The surface in question is a broad, mostly helical patch, edged by a strand and finished off by loops. Greasy side chains lie among acids and arginines, so a binder here has to satisfy both. The patch belongs to an AMP-dependent synthetase/ligase domain-containing protein from Aeromicrobium, and the chain shown may be only one domain of it. The binder is a minibinder of 87 residues. Every structure and every binding outcome in this talk was computed by a model, and none was measured in a laboratory.

Target sequence: MGRPQSVAFRALDRHVVAGRADEAALSTASGTLSYAQLLHESASLAGGLRDLGLRAGAPVHLDVPDRHLWVVSVLAIVRLGAEPDPDASFTITGDPVMIRAADEEYEFDLVLRAGRVDPAPSSVHDEGDYGERMERRFGDVLATLLHGGTLT

Starting binder sequence: MTKEELEKAIEELDELSMIETIANNYIEFFGSEEEFEEYFKENKSDPPELFREMYREYFKGISFKEYKKKRKKFEKVKKELLKRKRR

Modelled complex:
């Protein structure tokens, strides 16, 4: 079985399928999330972002001071195949975190909860080097998760 | 939809959305929804122990097909959440 696996799958979904769903993936001052919980939040946020129009190849600006929400946001945009771009009009920024799309602004929690209706699957993105680019860009998140460790 | 109806639907949705997220992992692992569904229907003895524990934990009580049907009922929930005021 030689199907390609996205960087999102390799960082999250693979560990859940391998039986490590309950192991700690993210541990911050606000608490600890297992791999299953981090996967659920990331896929849910991705679903909500997708409903607001974020798609593979689309630019998005991320500037999230909160560590937990930074990690979830990085994983969500990588799950969708979006492109980090500081000049993008689609933004996930601030404290409290707000999501701006199409001249509308949404609370982060609202978008996350809306995405629970249809959490986004992990999909292979066809840029050929997308996974490598995101590993370099977001190594602070992806390196640990690709090895099945616990982010702090 | 009333506020109370919306809040109740959100609570019910949280349980089911985790099941969908996990099922999508298995679909990707097996390569297709059809192959996953065949596994789900036929498997009585063979999966790794951890795979079966996740099945019991997350699919207990409903089938994947039943989950997909319930998901359609919450389309209105998503629309209501995204209608938030723009101030």

Two binder helices, the first and the fourth, covered the patch. From helix 1, L13 lay against target R116 and V117, and D14 formed a salt bridge with target R116. From helix 4, L81 sat on target R113 and A114, L82 on target Y106 and A114, and F74 on target V117. Two charged residues of helix 4 also found partners: R71 paired with target D118, and K78 with target D51.

## Mutant 1: positions 10 and 20

The swaps were I to L at position 10 and E to K at position 20, both in helix 1. Predicted binding was improved, and both swaps entered the parent sequence. Binder E20 had rested on target P119 with its negative charge close to target D118. K20 kept the proline contact and formed a salt bridge with D118. Opposite charges in place of like ones probably helped. Position 10 only grazed target R113 before and after, though its share was not tested separately.

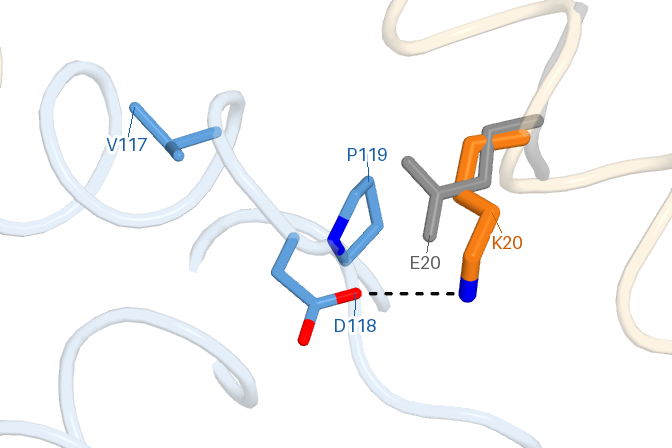
E to K at position 20, with the old side chain in gray, the new one in orange and target V117, D118 and P119 in blue. Throughout, dashed lines are the polar contacts of just the one model drawn; some don't hold up in repeat predictions, and the text doesn't count them.

## Mutant 2: positions 10 and 78

Next came L to F at position 10 and K to I at position 78, in helix 4. The predicted effect was negative, so the parent sequence stood. Binder K78 had touched target A114 and V117 while pairing with target D51. I78 kept the two greasy contacts but could not pair with the acid, a likely cost. F10 gained contact with target R113, while binder L81 lost its hold on R113 and A114. The two swaps cannot be separated.

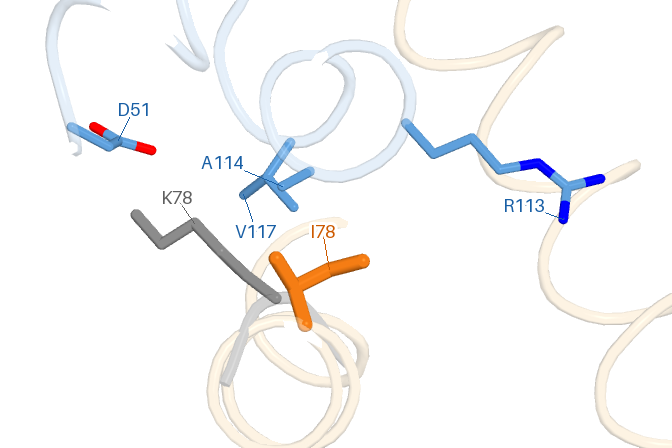
K to I at position 78, beside target D51, R113, A114 and V117.

## Mutant 3: positions 13 and 71

This mutant carried L to F at position 13 in helix 1 and R to A at position 71 in helix 4. Predicted binding was reduced, and neither swap was kept. F13 still lay on target R116 and V117, as L13 had. A71 had no steady target contact, whereas R71 had formed a salt bridge with target D118. Losing that charge pair is the plainer suspect, but F13 was not cleared.

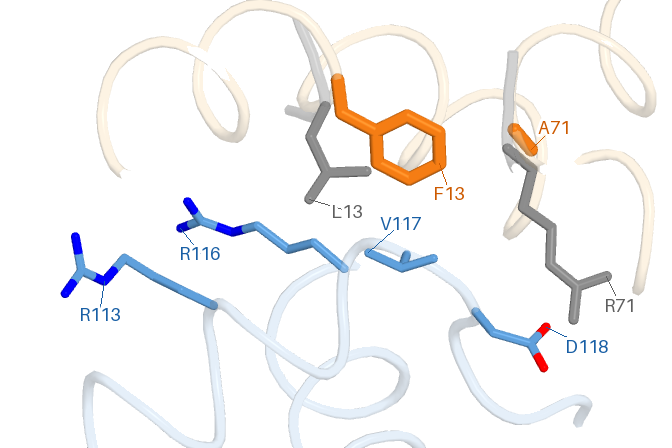
L to F at position 13 and R to A at position 71, with target R113, R116, V117 and D118.

## Mutant 4: positions 51 and 81

Here F became L at position 51 in helix 3, and L became E at position 81 in helix 4. Predicted binding was sharply reduced, and the parent sequence was retained. Position 51 had no steady target contact, but binder L81 had covered target R113 and A114. The model gave no trustworthy placement for the mutant, so its new contacts cannot be read. A charged side chain replacing a greasy one at 81 may have hurt.

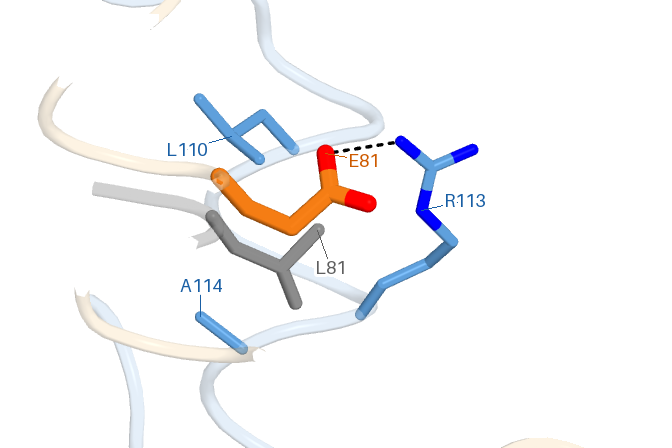
L to E at position 81, near target L110, R113 and A114.

## Mutant 5: positions 13 and 25

Two helix 1 swaps were paired: L to F at position 13, again, and N to H at position 25. The predicted effect was strongly negative, and both were dropped. In the parent sequence, binder N25 hydrogen-bonded to target D13 and also touched target V17. The mutant's pose was too uncertain to show what replaced those contacts. Histidine is bulkier than asparagine, which may have mattered, but the contacts do not settle it.

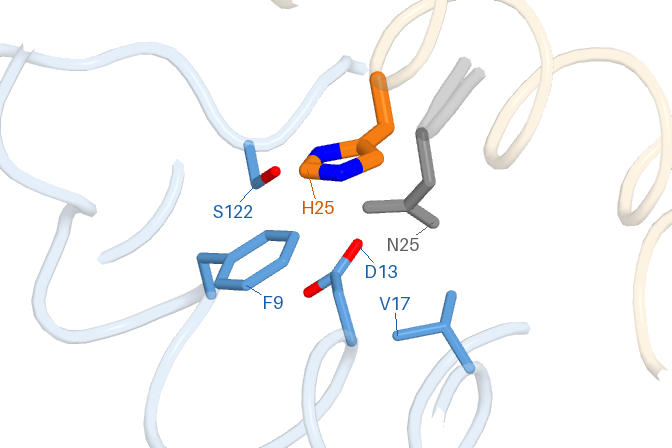
N to H at position 25, with target F9, D13, V17 and S122.

## Mutant 6: positions 7 and 81

The swaps were E to Y at position 7 in helix 1 and L to Y at position 81 in helix 4. Predicted binding fell sharply, leaving the parent sequence in place. Binder E7 had formed a salt bridge with target R113, the same arginine that L81 touched along with A114. Tyrosine cannot supply E7's negative charge, and at 81 it is larger than leucine. Either could have contributed; no reliable pose came back to decide.

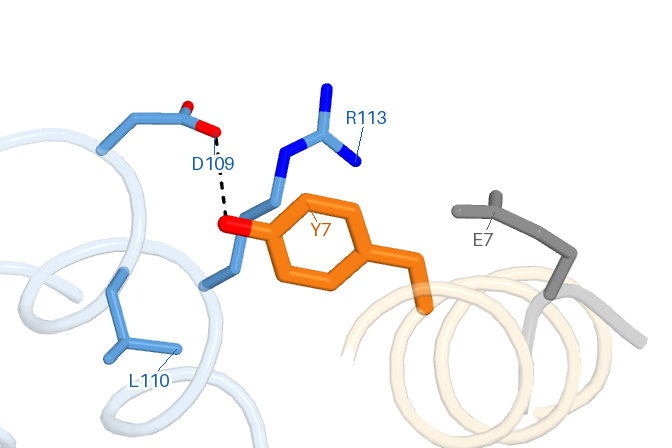
E to Y at position 7, near target D109, L110 and R113.

## Mutant 7: positions 25 and 29

In helix 1, N became A at position 25 and F became K at position 29. Predicted binding was improved, and both swaps joined the parent sequence. A25 still touched target D13, though the hydrogen bond from N25 was gone. F29 had made no steady contact in the parent sequence; K29 reached target V17. Binder E28 also regained target F9. Yet the salt bridges from binder E7 to target R113 and from K20 to D118 disappeared, so the contacts only partly explain the gain.

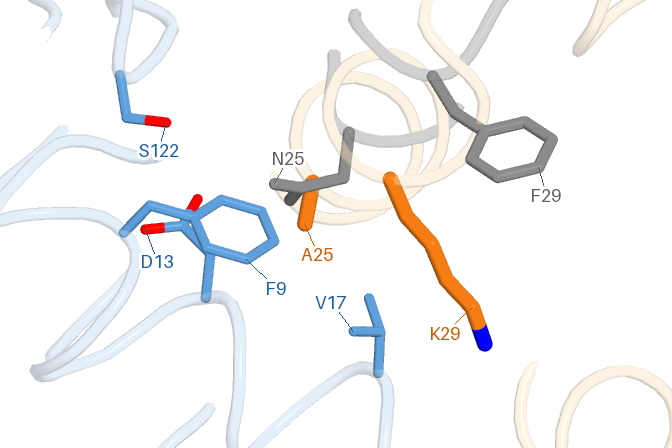
N to A at position 25 and F to K at position 29, with target F9, D13, V17 and S122.

## Mutant 8: positions 6, 51, 62 and 64

Four swaps came together: L to F at position 6 in helix 1, F to Q at 51 and I to R at 62 in helix 3, and F to T at 64 in a loop. The predicted effect was positive, and all four were carried forward. None of these positions made steady target contact, before or after. The salt bridge between binder K20 and target D118 returned, but the contacts do not explain why these swaps should help. Any benefit may be indirect.

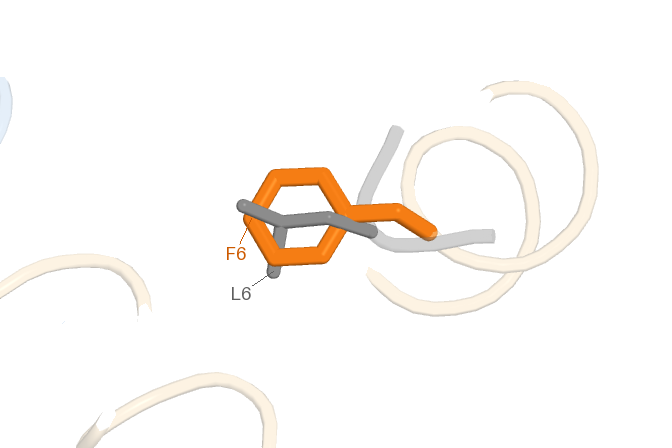
L to F at position 6, with no target residue close enough to be drawn.

## Mutant 9: positions 10, 20, 25 and 75

This mutant combined L to I at position 10, K to L at 20 and A to H at 25, all in helix 1, with E to K at 75 in helix 4. Predicted binding was sharply reduced, so none was adopted. L20 lost the salt bridge with target D118 and only brushed V117 and P119. H25 moved from target D13 to F9 and V17, while binder K29 lost V17. K75 removed a like charge near D118, without rescuing the whole. Losing the charge pair at 20 probably contributed.

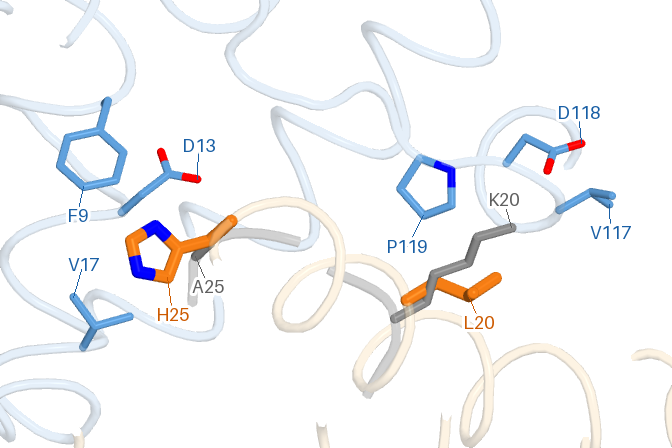
A to H at position 25 and K to L at position 20, with target F9, D13, V17, V117, D118 and P119.

## Mutant 10: positions 21 and 26

Both swaps, T to A at position 21 and Y to A at position 26, trimmed helix 1. Predicted binding was reduced, and the parent sequence stayed. A21 gave up target L39 and H40 for P119. Y26 had rested on target V17, which A26 scarcely reached. Less side chain to cover the target is a reasonable explanation, though this mutant alone cannot say which position mattered more.

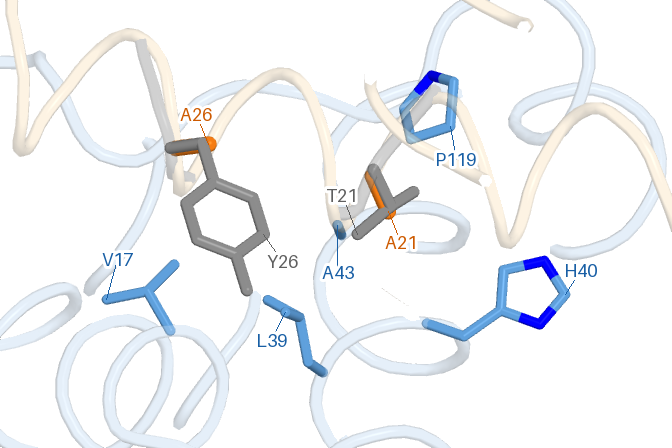
T to A at position 21 and Y to A at position 26, near target V17, L39, H40, A43 and P119.

## Mutant 11: positions 18 and 21

T to A at position 21 returned, now beside M to E at position 18, also in helix 1. Predicted binding was essentially unchanged, and neither swap was kept. E18 still touched target H40, and the hydrogen bond to H40 came from the binder's backbone, which a side-chain swap can leave intact. A21 again traded L39 and H40 for P119. With that trade tolerated here, suspicion for the previous mutant shifts toward Y26.

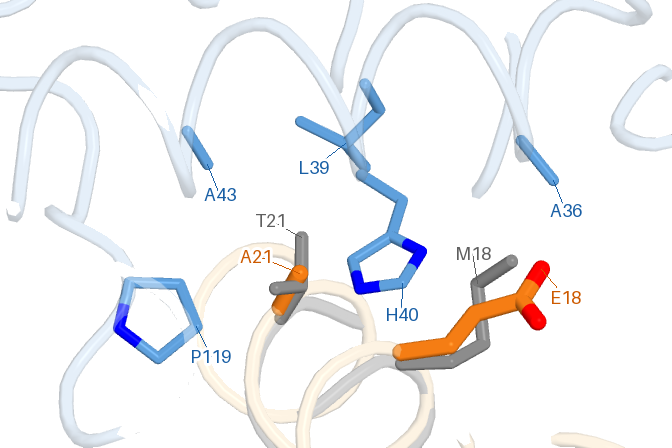
T to A at position 21 and M to E at position 18, with target A36, L39, H40, A43 and P119.

## Mutant 12: positions 18 and 30

Again M became E at position 18, this time with F to L at position 30 of helix 1. The predicted effect was neutral, and the parent sequence was not replaced. E18 preserved both the backbone hydrogen bond and the contact with target H40. Position 30 had no steady target contact with either residue. With the interface at these sites so little altered, an even result is unsurprising.

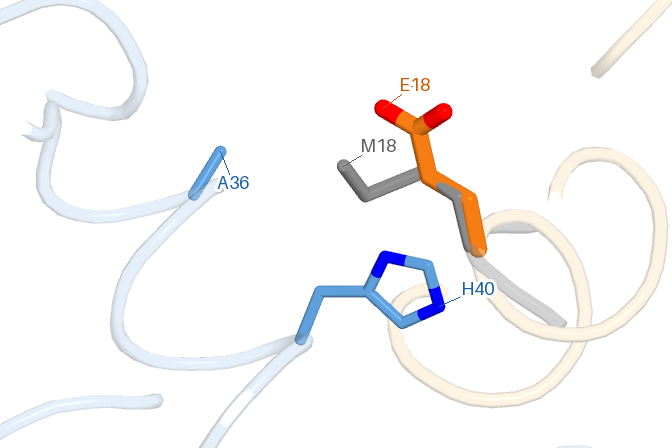
M to E at position 18, beside target A36 and H40.

## Mutant 13: positions 28 and 85

The swaps were E to I at position 28 in helix 1 and K to R at position 85 in a loop. Predicted binding was about level with the parent sequence, which remained in use. I28 lost the salt bridge between E28 and target R3, but a backbone-to-backbone hydrogen bond with R3 appeared, and the side chain still touched F9. R85 stayed on target E104 and Y106 and added a salt bridge with E104. New contacts may have offset the lost one.

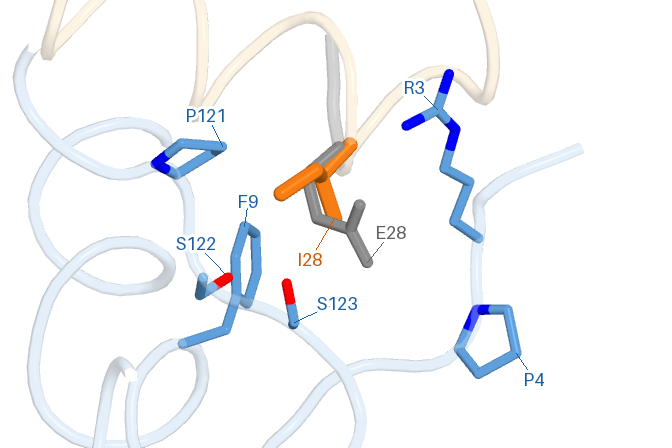
E to I at position 28, with target R3, P4, F9, P121, S122 and S123.

## Mutant 14: positions 13, 25, 26 and 71

Helix 1 received L to M at position 13, A to K at 25 and Y to K at 26; helix 4 received R to K at 71. Predicted binding was sharply reduced, and all four were discarded. In the parent sequence, Y26 lay on target V17, while R71 paired with target D118 and hydrogen-bonded to the backbone of V117. No dependable pose was available for the mutant. Replacing the aromatic Y26 with a charged lysine may have been costly, but four swaps blur the cause.

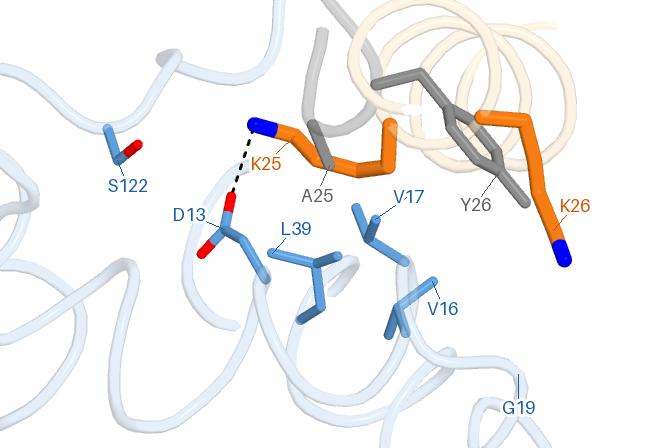
A to K at position 25 and Y to K at position 26, near target D13, V16, V17, G19, L39 and S122.

## Mutant 15: positions 14 and 81

D became N at position 14 in helix 1, and L became D at position 81 in helix 4. The predicted effect was strongly negative, and the parent sequence held. N14, lacking the charge, lost its salt bridge with target R116. D81 gained one with target R113 but gave up the contact with A114. Binder K20 also lost its pairing with target D118. One new charge pair apparently did not repay these losses.

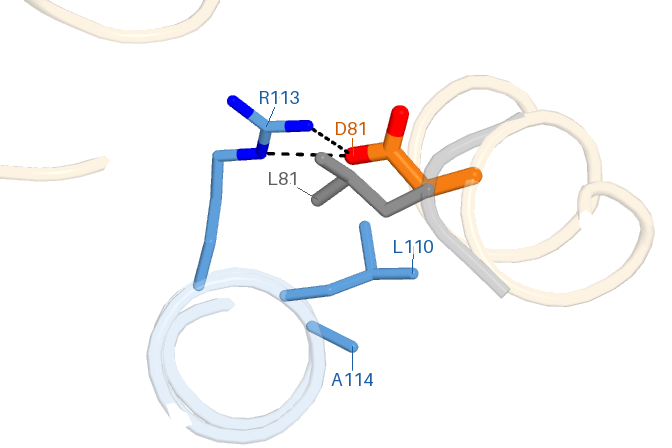
L to D at position 81, with target L110, R113 and A114.

## Mutant 16: positions 13 and 82

The pair was L to P at position 13 in helix 1 and L to V at position 82 in helix 4. Predicted binding dropped sharply, and both were rejected. P13 lost steady contact with target R116 and V117, and V82 only skimmed Y106, losing A114. Binder L81 lost its contacts with R113 and A114 too. Proline tends to disrupt helices, which may explain why the damage spread.

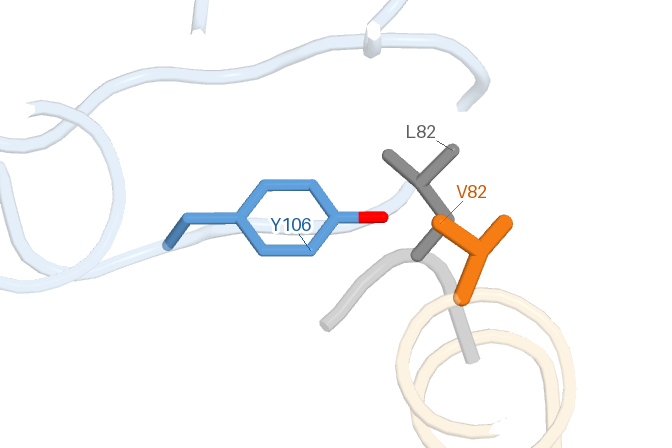
L to V at position 82, with the old binder laid onto the new pose beside target Y106.

## Mutant 17: positions 78 and 87

K to V at position 78 in helix 4 came with R to Y at position 87 in the closing loop. Predicted binding was sharply reduced, so the parent sequence continued. V78 stayed on target A114 and V117 but lost the salt bridge with D51, as I78 had earlier. Y87 gained target L110 and R113, apparently without compensating. Losing the positive charge at 78 is the likeliest reason, though Y87 was never tested alone.

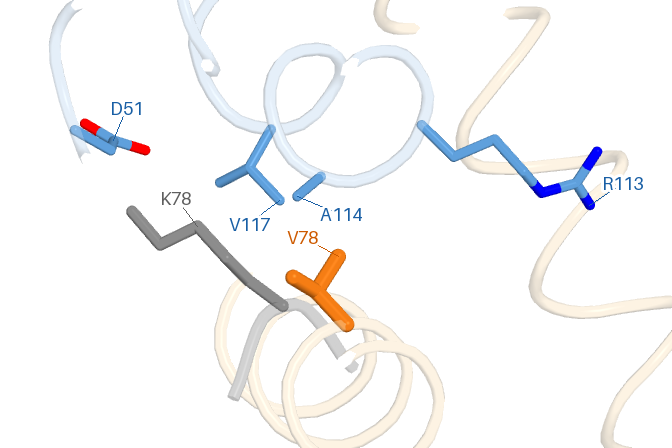
K to V at position 78, near target D51, R113, A114 and V117.

## Mutant 18: positions 28 and 86

E became Y at position 28 in helix 1, and R became I at position 86 in the closing loop. Predicted binding was unchanged, to a close approximation, and neither swap was taken up. Y28 lost the salt bridge with target R3 but hydrogen-bonded to the backbone of S6 and kept F9 and S123. I86 lost the salt bridge with target E107 and the backbone pairing with E105. Gains at 28 may have balanced losses at 86.

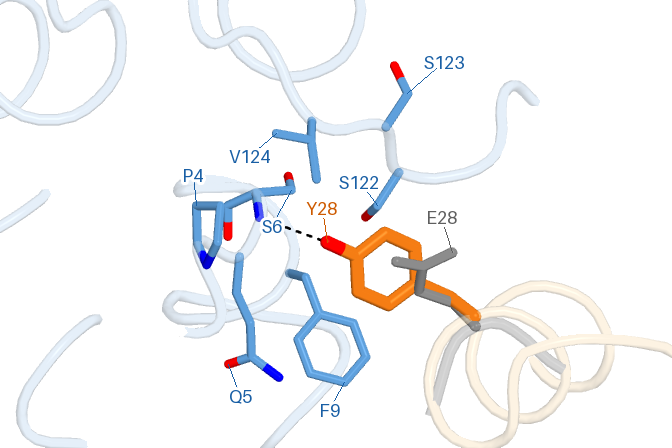
E to Y at position 28, with target P4, Q5, S6, F9, S122, S123 and V124.

## What this target wants

The best design overall was mutant 8, carrying the swaps from mutants 1 and 7 as well. Its predicted binding was far better than that of the starting sequence.

Final binder sequence: MTKEEFEKALEELDELSMIKTIANAYIEKFGSEEEFEEYFKENKSDPPELQREMYREYFKGRSTKEYKKKRKKFEKVKKELLKRKRR

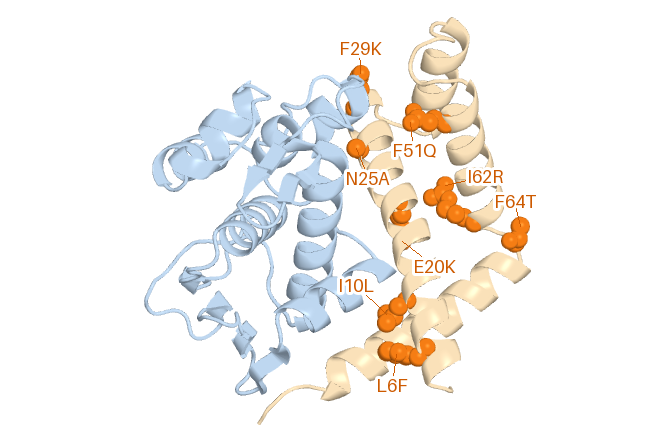
The whole final complex, with the target in pale blue, the binder in pale orange and the side chains that differ from the start as orange spheres.

The predictions favor a greasy core with charges matched around it. In that core, leucine at binder positions 13, 81 and 82 covers target R116 and V117, R113 and A114, and Y106 and A114. Every replacement tried there came with reduced predicted binding, always alongside another swap. At 81, the predictions give no support to tyrosine or an acid; at 13, proline looks especially risky.

Around the core, lysine at binder position 78 suits target D51, and greasy substitutes lost that pairing both times. Lysine at 20 and arginine at 71 suit target D118. At 14, aspartate suits target R116. These preferences are reasonable, but none was isolated from its companions.

On helix 1, alanine at 25 and lysine at 29 arrived together with a predicted gain. Histidine or lysine at 25 appeared only in mutants that fared much worse. Tyrosine at 26 is worth keeping against target V17. Positions 18, 21 and 28 look more forgiving: glutamate at 18, alanine at 21, and isoleucine or tyrosine at 28 all appeared in mutants whose predicted binding held level.

The advice, then, is to keep the leucines, give each exposed target acid a positive partner, and avoid trading a charge pair for grease alone. Positions away from the interface also deserve attention, since swaps there accompanied a predicted gain that the contacts could not explain.